Researcher: How does the starting antibody Fv sit on its target, a DUF3107 domain-containing protein from Varibaculum?
Target: MNISLGLKGVAKTLELEVAMDADQIKATLQAALDKPEELLSLTNKQGQQVLINPHLIAYCQISETQPQRVGFGIG
Starting design: VH: QVQLVQSGAEMKKPGASVKVSCKASGYTFTSDTIHWVRQAPGQGLEWMGWIFPKSGLTNYAQKFQDWVTMTRDTSINTAYMELRLRSDDTAVYYCARNNLLQHPERFYDWGQGTLVTVSS VL: DIQMTQSPSFLSASVGDRVTITCRASQGISIFLAWYQQKPGKAPKLLIYAANNLHRGVPSRFGGSGSGTEFTLTISSLQPEDFATYYCQQSYDSPITFGPGTKVEIK

Modeller: These structures and binding effects are model predictions, so experiments could show something different. Numbering is sequential along each chain; binder residues are marked VH or VL, and the rest are the target's. CDR-H2 and CDR-H3 cover the helix from Asp23 to Asp34, while CDR-H1 meets Lys35 just beyond it. CDR-H3 also pairs its backbone with the strand at Ser41, and the VL loops lie around Thr43 to Gly47.

Researcher: What does VL I31L do in the opening round?

Modeller: It is predicted to bind much more weakly. VL Ile31 in CDR-L1 rests against Gly47, and the leucine variant has no reliable pose. Moving the side chain's branch may spoil a close fit.

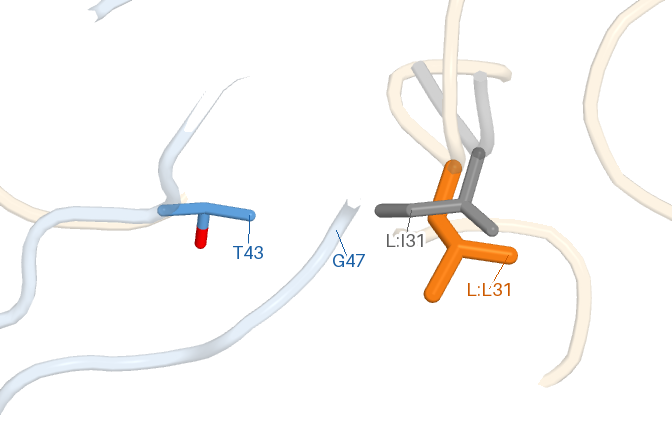
VL I31L overlaid on the parent's pose near Thr43 and Gly47, with the old side chain gray, the new one orange and target residues blue. Dashes in these pictures mark polar contacts in a single prediction; some don't hold up in repeat predictions, and the text doesn't count them.

Researcher: And VH L57Y?

Modeller: Predicted binding is far weaker. VH Leu57 in CDR-H2 leans on Asp23 in the helix. With tyrosine the Fv cannot be placed confidently, perhaps because the ring needs more room.

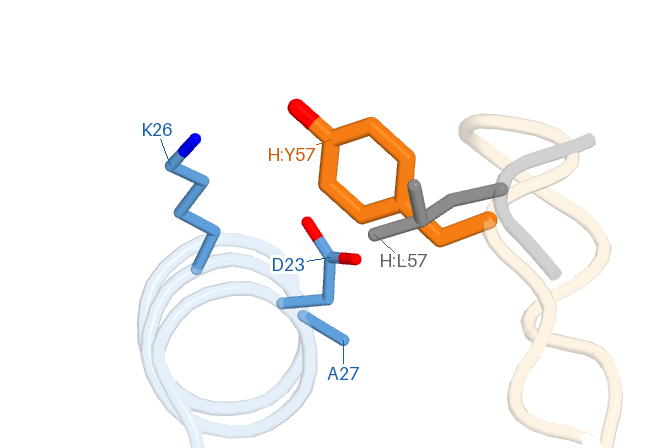
VH L57Y near Asp23, Lys26 and Ala27.

Researcher: How about VH S31W + D32E?

Modeller: The pair is predicted to bind much more weakly. In CDR-H1, VH Ser31 touches Lys35 and VH Asp32 forms a salt bridge with it. No dependable pose remains. Added bulk or a longer acid could each disturb that arrangement.

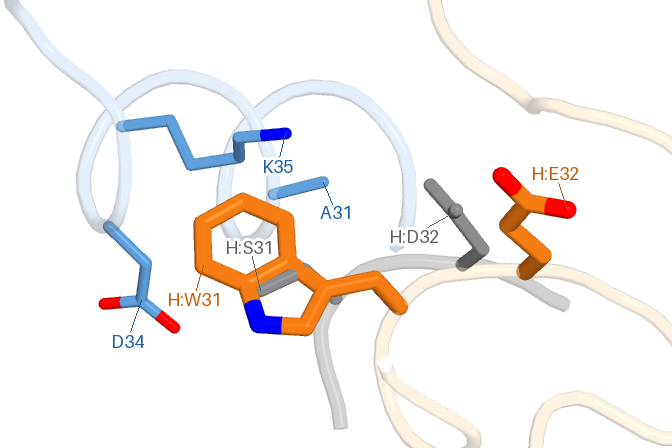
VH S31W + D32E near Ala31, Asp34 and Lys35.

Researcher: What happens with VH L100H?

Modeller: Binding is expected to be far weaker. VH Leu100 in CDR-H3 sits on Ala27, Thr28 and Ala31, a largely nonpolar helix face. Histidine leaves the pose uncertain; a polar ring plausibly suits that surface poorly.

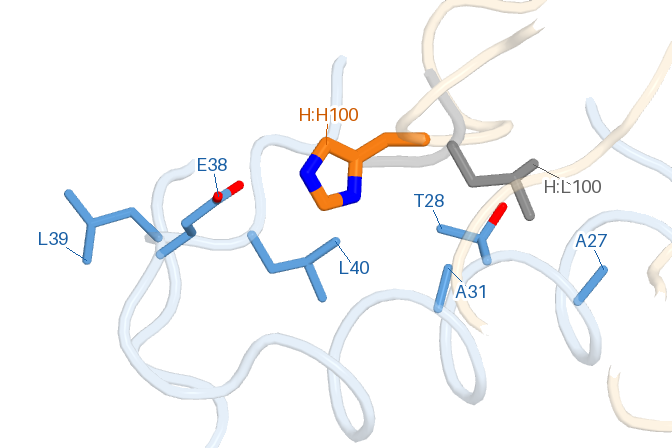
VH L100H near Ala27, Thr28 and Ala31.

Researcher: What about VH S31F + VL S30Y?

Modeller: This is predicted to bind much more weakly, with no trustworthy pose. VH Ser31 lies against Lys35, and VL Ser30 in CDR-L1 hydrogen-bonds to the backbone of Lys45 and Gly47. Either ring might crowd a spot that fits serine.

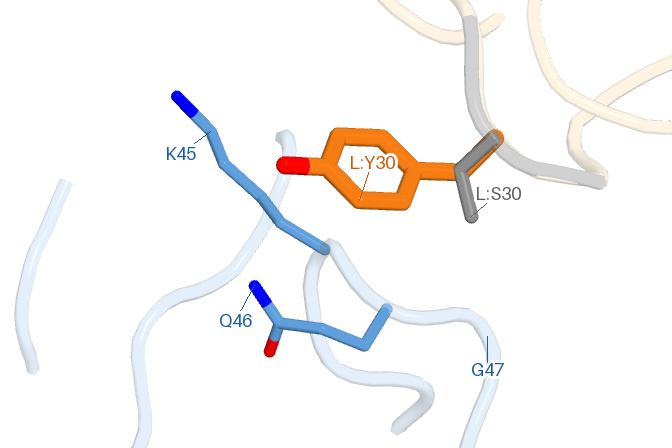
VL S30Y near Lys45, Gln46 and Gly47.

Researcher: And VH W50N + VH L101F + VL S30E?

Modeller: Modelled binding is far weaker, and the placement is unresolved. VH Trp50 in CDR-H2 covers Asp23, Gln24 and Ala27, which asparagine is probably too small to do. VH Leu101 in CDR-H3 nestles among Ala31, Ala32, Lys35 and Glu38, and VL Ser30 supplies its backbone contacts. Any of the mutations could be responsible.

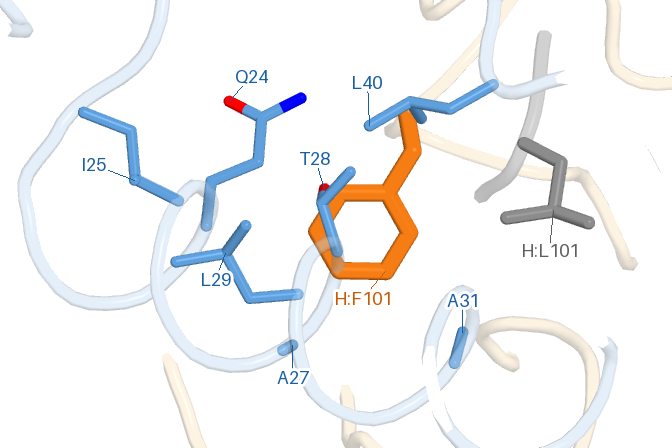
VH L101F overlaid on the parent's pose near Thr28, Ala31 and Leu40.

Researcher: What does VH S55T do?

Modeller: It is predicted to bind more tightly and becomes the parent. VH Ser55 in CDR-H2 only grazes Gln30, and threonine makes no lasting contact. Elsewhere, VH His103 gains packing on Leu42 but loses a hydrogen bond to the Thr43 backbone, and VL Tyr92 reaches Ala19. The benefit seems indirect.

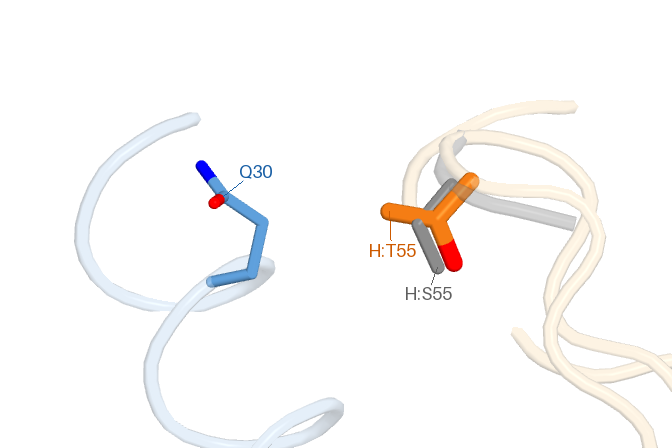
VH S55T near Gln30.

Researcher: How does VH L100M compare with that parent?

Modeller: It is predicted to bind far more weakly. Methionine gives no convincing pose where leucine rests on Ala27, Thr28 and Ala31. Both are hydrophobic, so leucine's branched shape probably matters too.

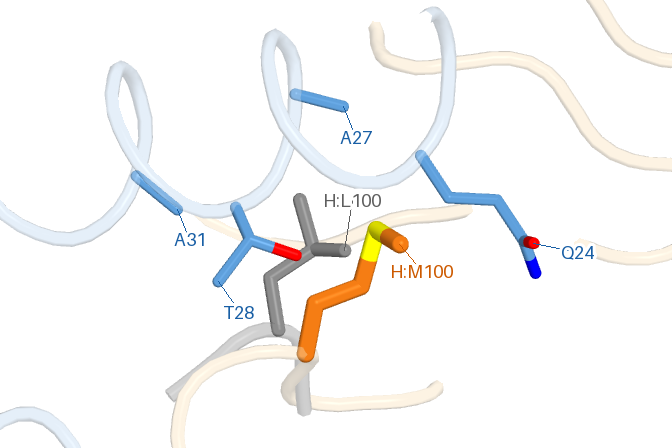
VH L100M near Ala27, Thr28 and Ala31.

Researcher: What about VH N59R + H103S?

Modeller: Together they are predicted to bind more tightly, and both carry forward. In CDR-H2, VH Asn59's hydrogen bond to Asp21 gives way to arginine salt bridges with Asp21 and Asp23, a natural match for this acidic patch. In CDR-H3, VH Ser103 gives up histidine's packing on Met20 and Leu42, keeps the main-chain bonds to Ser41 and Thr43, and adds a bond to the Thr43 backbone. VL Tyr92 loses Ala19. Neither mutation can be credited alone.

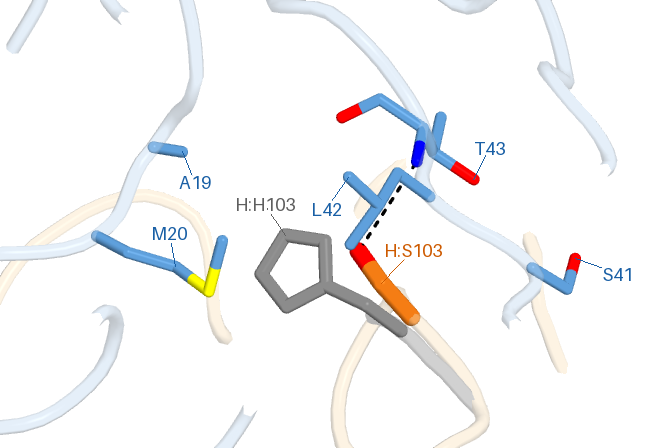
VH H103S near Met20, Ser41, Leu42 and Thr43.

Researcher: And VL N52S?

Modeller: Predicted binding is essentially unchanged, so the parent stays. Neither side chain at this CDR-L2 position makes steady contact with the target.

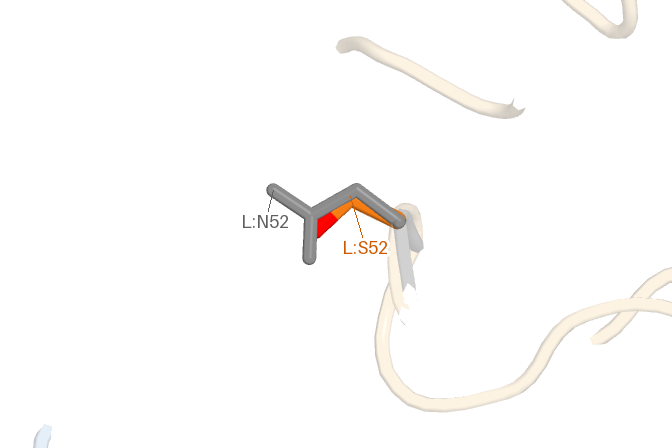
VL N52S, with no target residue close enough to draw.

Researcher: What comes of VH T58A + VH E105L + VL N52S?

Modeller: The combination is predicted to bind more tightly and is the new parent. VH Leu105 in CDR-H3 drops glutamate's hydrogen bond to Gln24, while VH position 58 in CDR-H2 and VL position 52 stay off the target. VH Ser31 gains a hydrogen bond to Lys35, and VH Trp50 gains packing on Ala27. Since VL N52S alone is neutral, the VH mutations are likelier contributors, though their own contacts don't explain why.

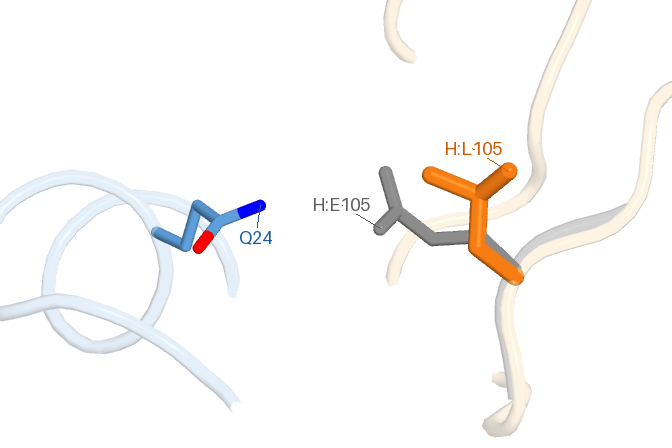
VH E105L near Gln24.

Researcher: How does VH L100F fare?

Modeller: It is predicted to bind much more weakly. Phenylalanine still touches Ala27, Thr28 and Ala31. VH Asp32 gains a salt bridge to Lys35, while VH Ser103 loses a bond to the Thr43 backbone. The ring may shift the loop, but the contacts hardly account for so large a drop.

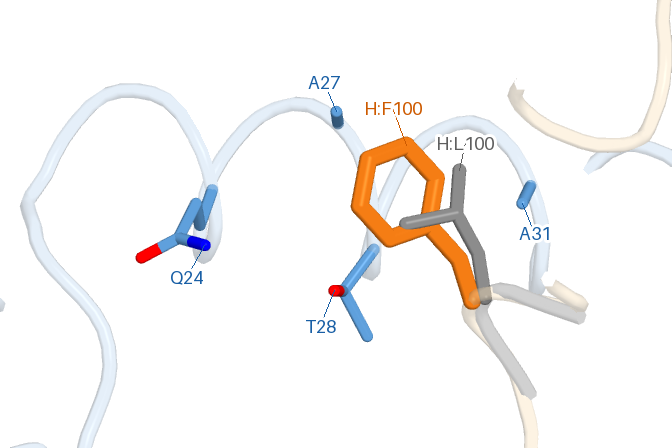
VH L100F near Ala27, Thr28 and Ala31.

Researcher: And VH R59P + VH S103V + VL S30A?

Modeller: Binding is expected to be weaker. VH Pro59 touches Asp23 without the salt bridge. VH Val103 keeps the main-chain bonds and contact with Leu42 but lacks serine's extra bond to Thr43, and VL Ala30 merely brushes Lys45 to Gly47. Lys35 swaps VH Ser31's hydrogen bond for a bridge to VH Asp32, and VL Tyr92 regains Ala19. The lost polar contacts probably outweigh those gains.

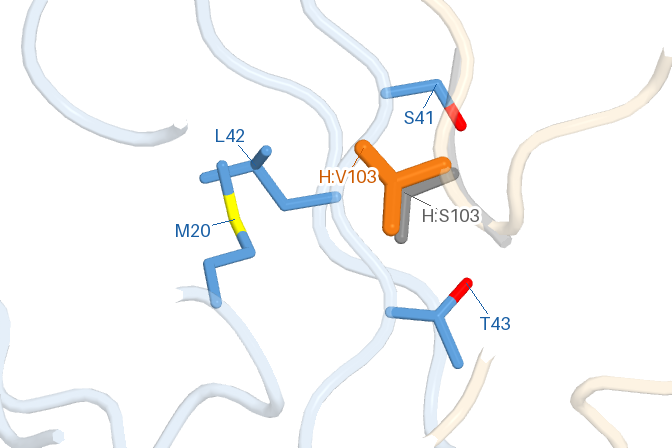
VH S103V near Ser41, Leu42 and Thr43.

Researcher: What about VH F52V + VH S103K + VL F32L?

Modeller: That is predicted to bind far more weakly. In CDR-H2, VH Val52 keeps Ala27 but loses Gln30. In CDR-L1, VL Leu32 retains only Thr43, leaving Ala19, Asn44 and Lys45. VH Lys103 reaches Met20 and hydrogen-bonds to Thr28, but lacks serine's extra Thr43 bond. VH Lys54 also loses packing on Asp34, and VL Ile31 on Thr43. Lost aromatic coverage is a plausible cause, though it isn't isolated.

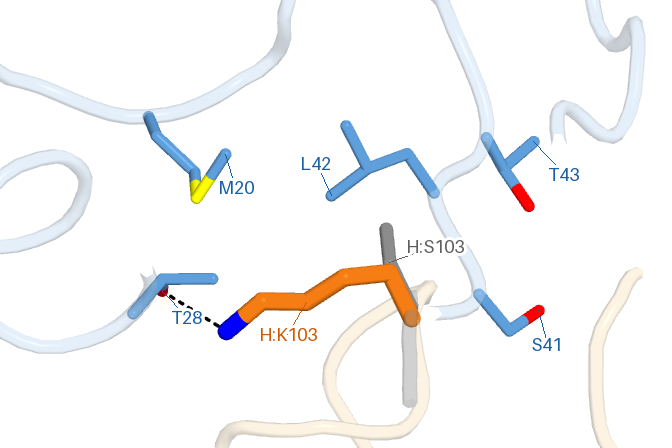
VH S103K near Met20, Thr28, Ser41, Leu42 and Thr43.

Researcher: What does VH L100D + P104K do?

Modeller: Predicted binding is much weaker, with no settled pose. Aspartate would put a charge on the nonpolar helix face under VH Leu100. Replacing VH Pro104, which rests on Thr43, could also loosen CDR-H3.

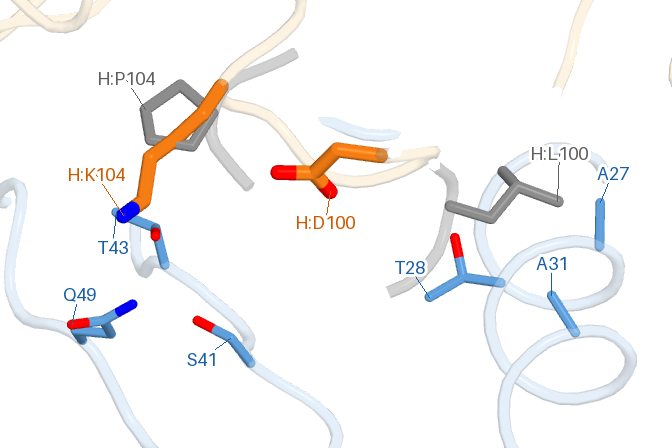
VH L100D + P104K near Ala27, Thr28, Ala31 and Thr43.

Researcher: And VH R59P + VH L101G + VL S30A?

Modeller: It is predicted to bind more weakly. VH Gly101 keeps the main-chain bond to Ser41 but none of leucine's packing. VH Pro59 leaves Asp23, and VL Ala30 loses serine's hydrogen bonds. Elsewhere, VH Trp50 loses Asp23, VH Ser103 loses a Thr43 bond and VH Phe52 gains Ala31, while Lys35 bonds to VH Asp32 and VH Asn99 instead of VH Ser31. VH R59P + VL S30A also appear in an earlier loss, so glycine's share is unclear.

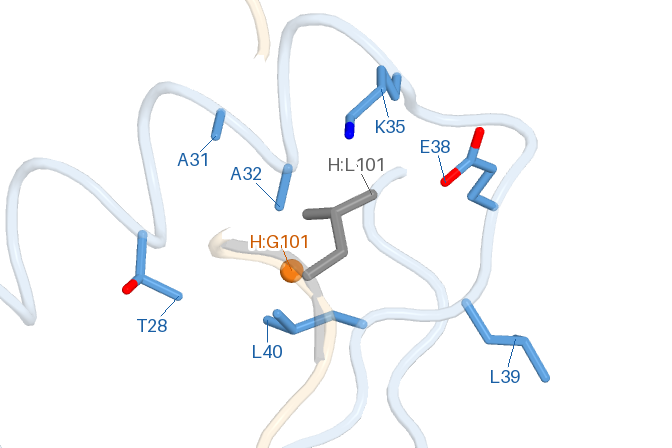
VH L101G near Ala31, Ala32, Lys35 and Glu38.

Researcher: Which design is best overall?

Modeller: The one carrying VH S55T + T58A + N59R + H103S + E105L and VL N52S. It is predicted to bind much more tightly than the start, with a confidently modelled interface.
Final design: VH: QVQLVQSGAEMKKPGASVKVSCKASGYTFTSDTIHWVRQAPGQGLEWMGWIFPKTGLARYAQKFQDWVTMTRDTSINTAYMELRLRSDDTAVYYCARNNLLQSPLRFYDWGQGTLVTVSS VL: DIQMTQSPSFLSASVGDRVTITCRASQGISIFLAWYQQKPGKAPKLLIYAASNLHRGVPSRFGGSGSGTEFTLTISSLQPEDFATYYCQQSYDSPITFGPGTKVEIK

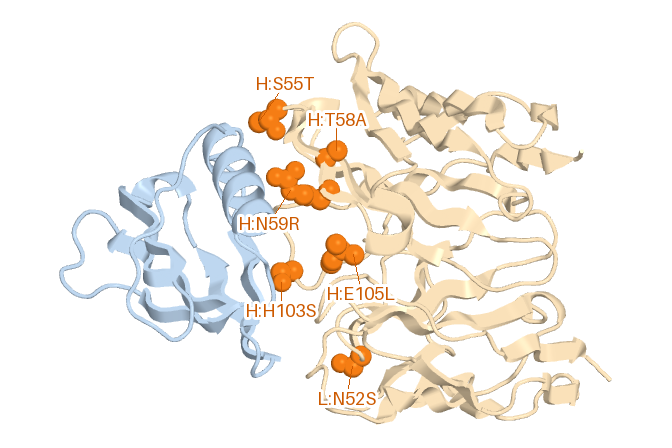
The final complex, with the target pale blue, the binder pale orange and side chains that differ from the start as orange spheres.

Researcher: What does this target want from a binder?

Modeller: The predictions favor hydrophobic cover on the helix, most clearly leucine at VH 100 over Ala27, Thr28 and Ala31, flanked by VH Trp50, VH Phe52, VH Leu57 and VH Leu101. Positive side chains suit the helix's acidic ends, with VH Arg59 at Asp23 and VH Lys54 at Asp34, while small, polar VH Ser31 meets Lys35.

Along the strand, they favor CDR-H3 main-chain bonds to Ser41 and Thr43, with serine at VH 103 and proline at VH 104. Beside it, VL Ser30 offers a hydroxyl to the target's backbone, VL Ile31 fits against Gly47, and the rings of VL Phe32 and VL Tyr92 cover Lys45.

They argue against replacing VH Leu100, VH Leu57 or VL Ile31, even with something similar. On the less certain evidence of combined mutations, also avoid enlarging the serines at VH 31 and VL 30, shrinking the aromatics, or removing the charge at VH 59.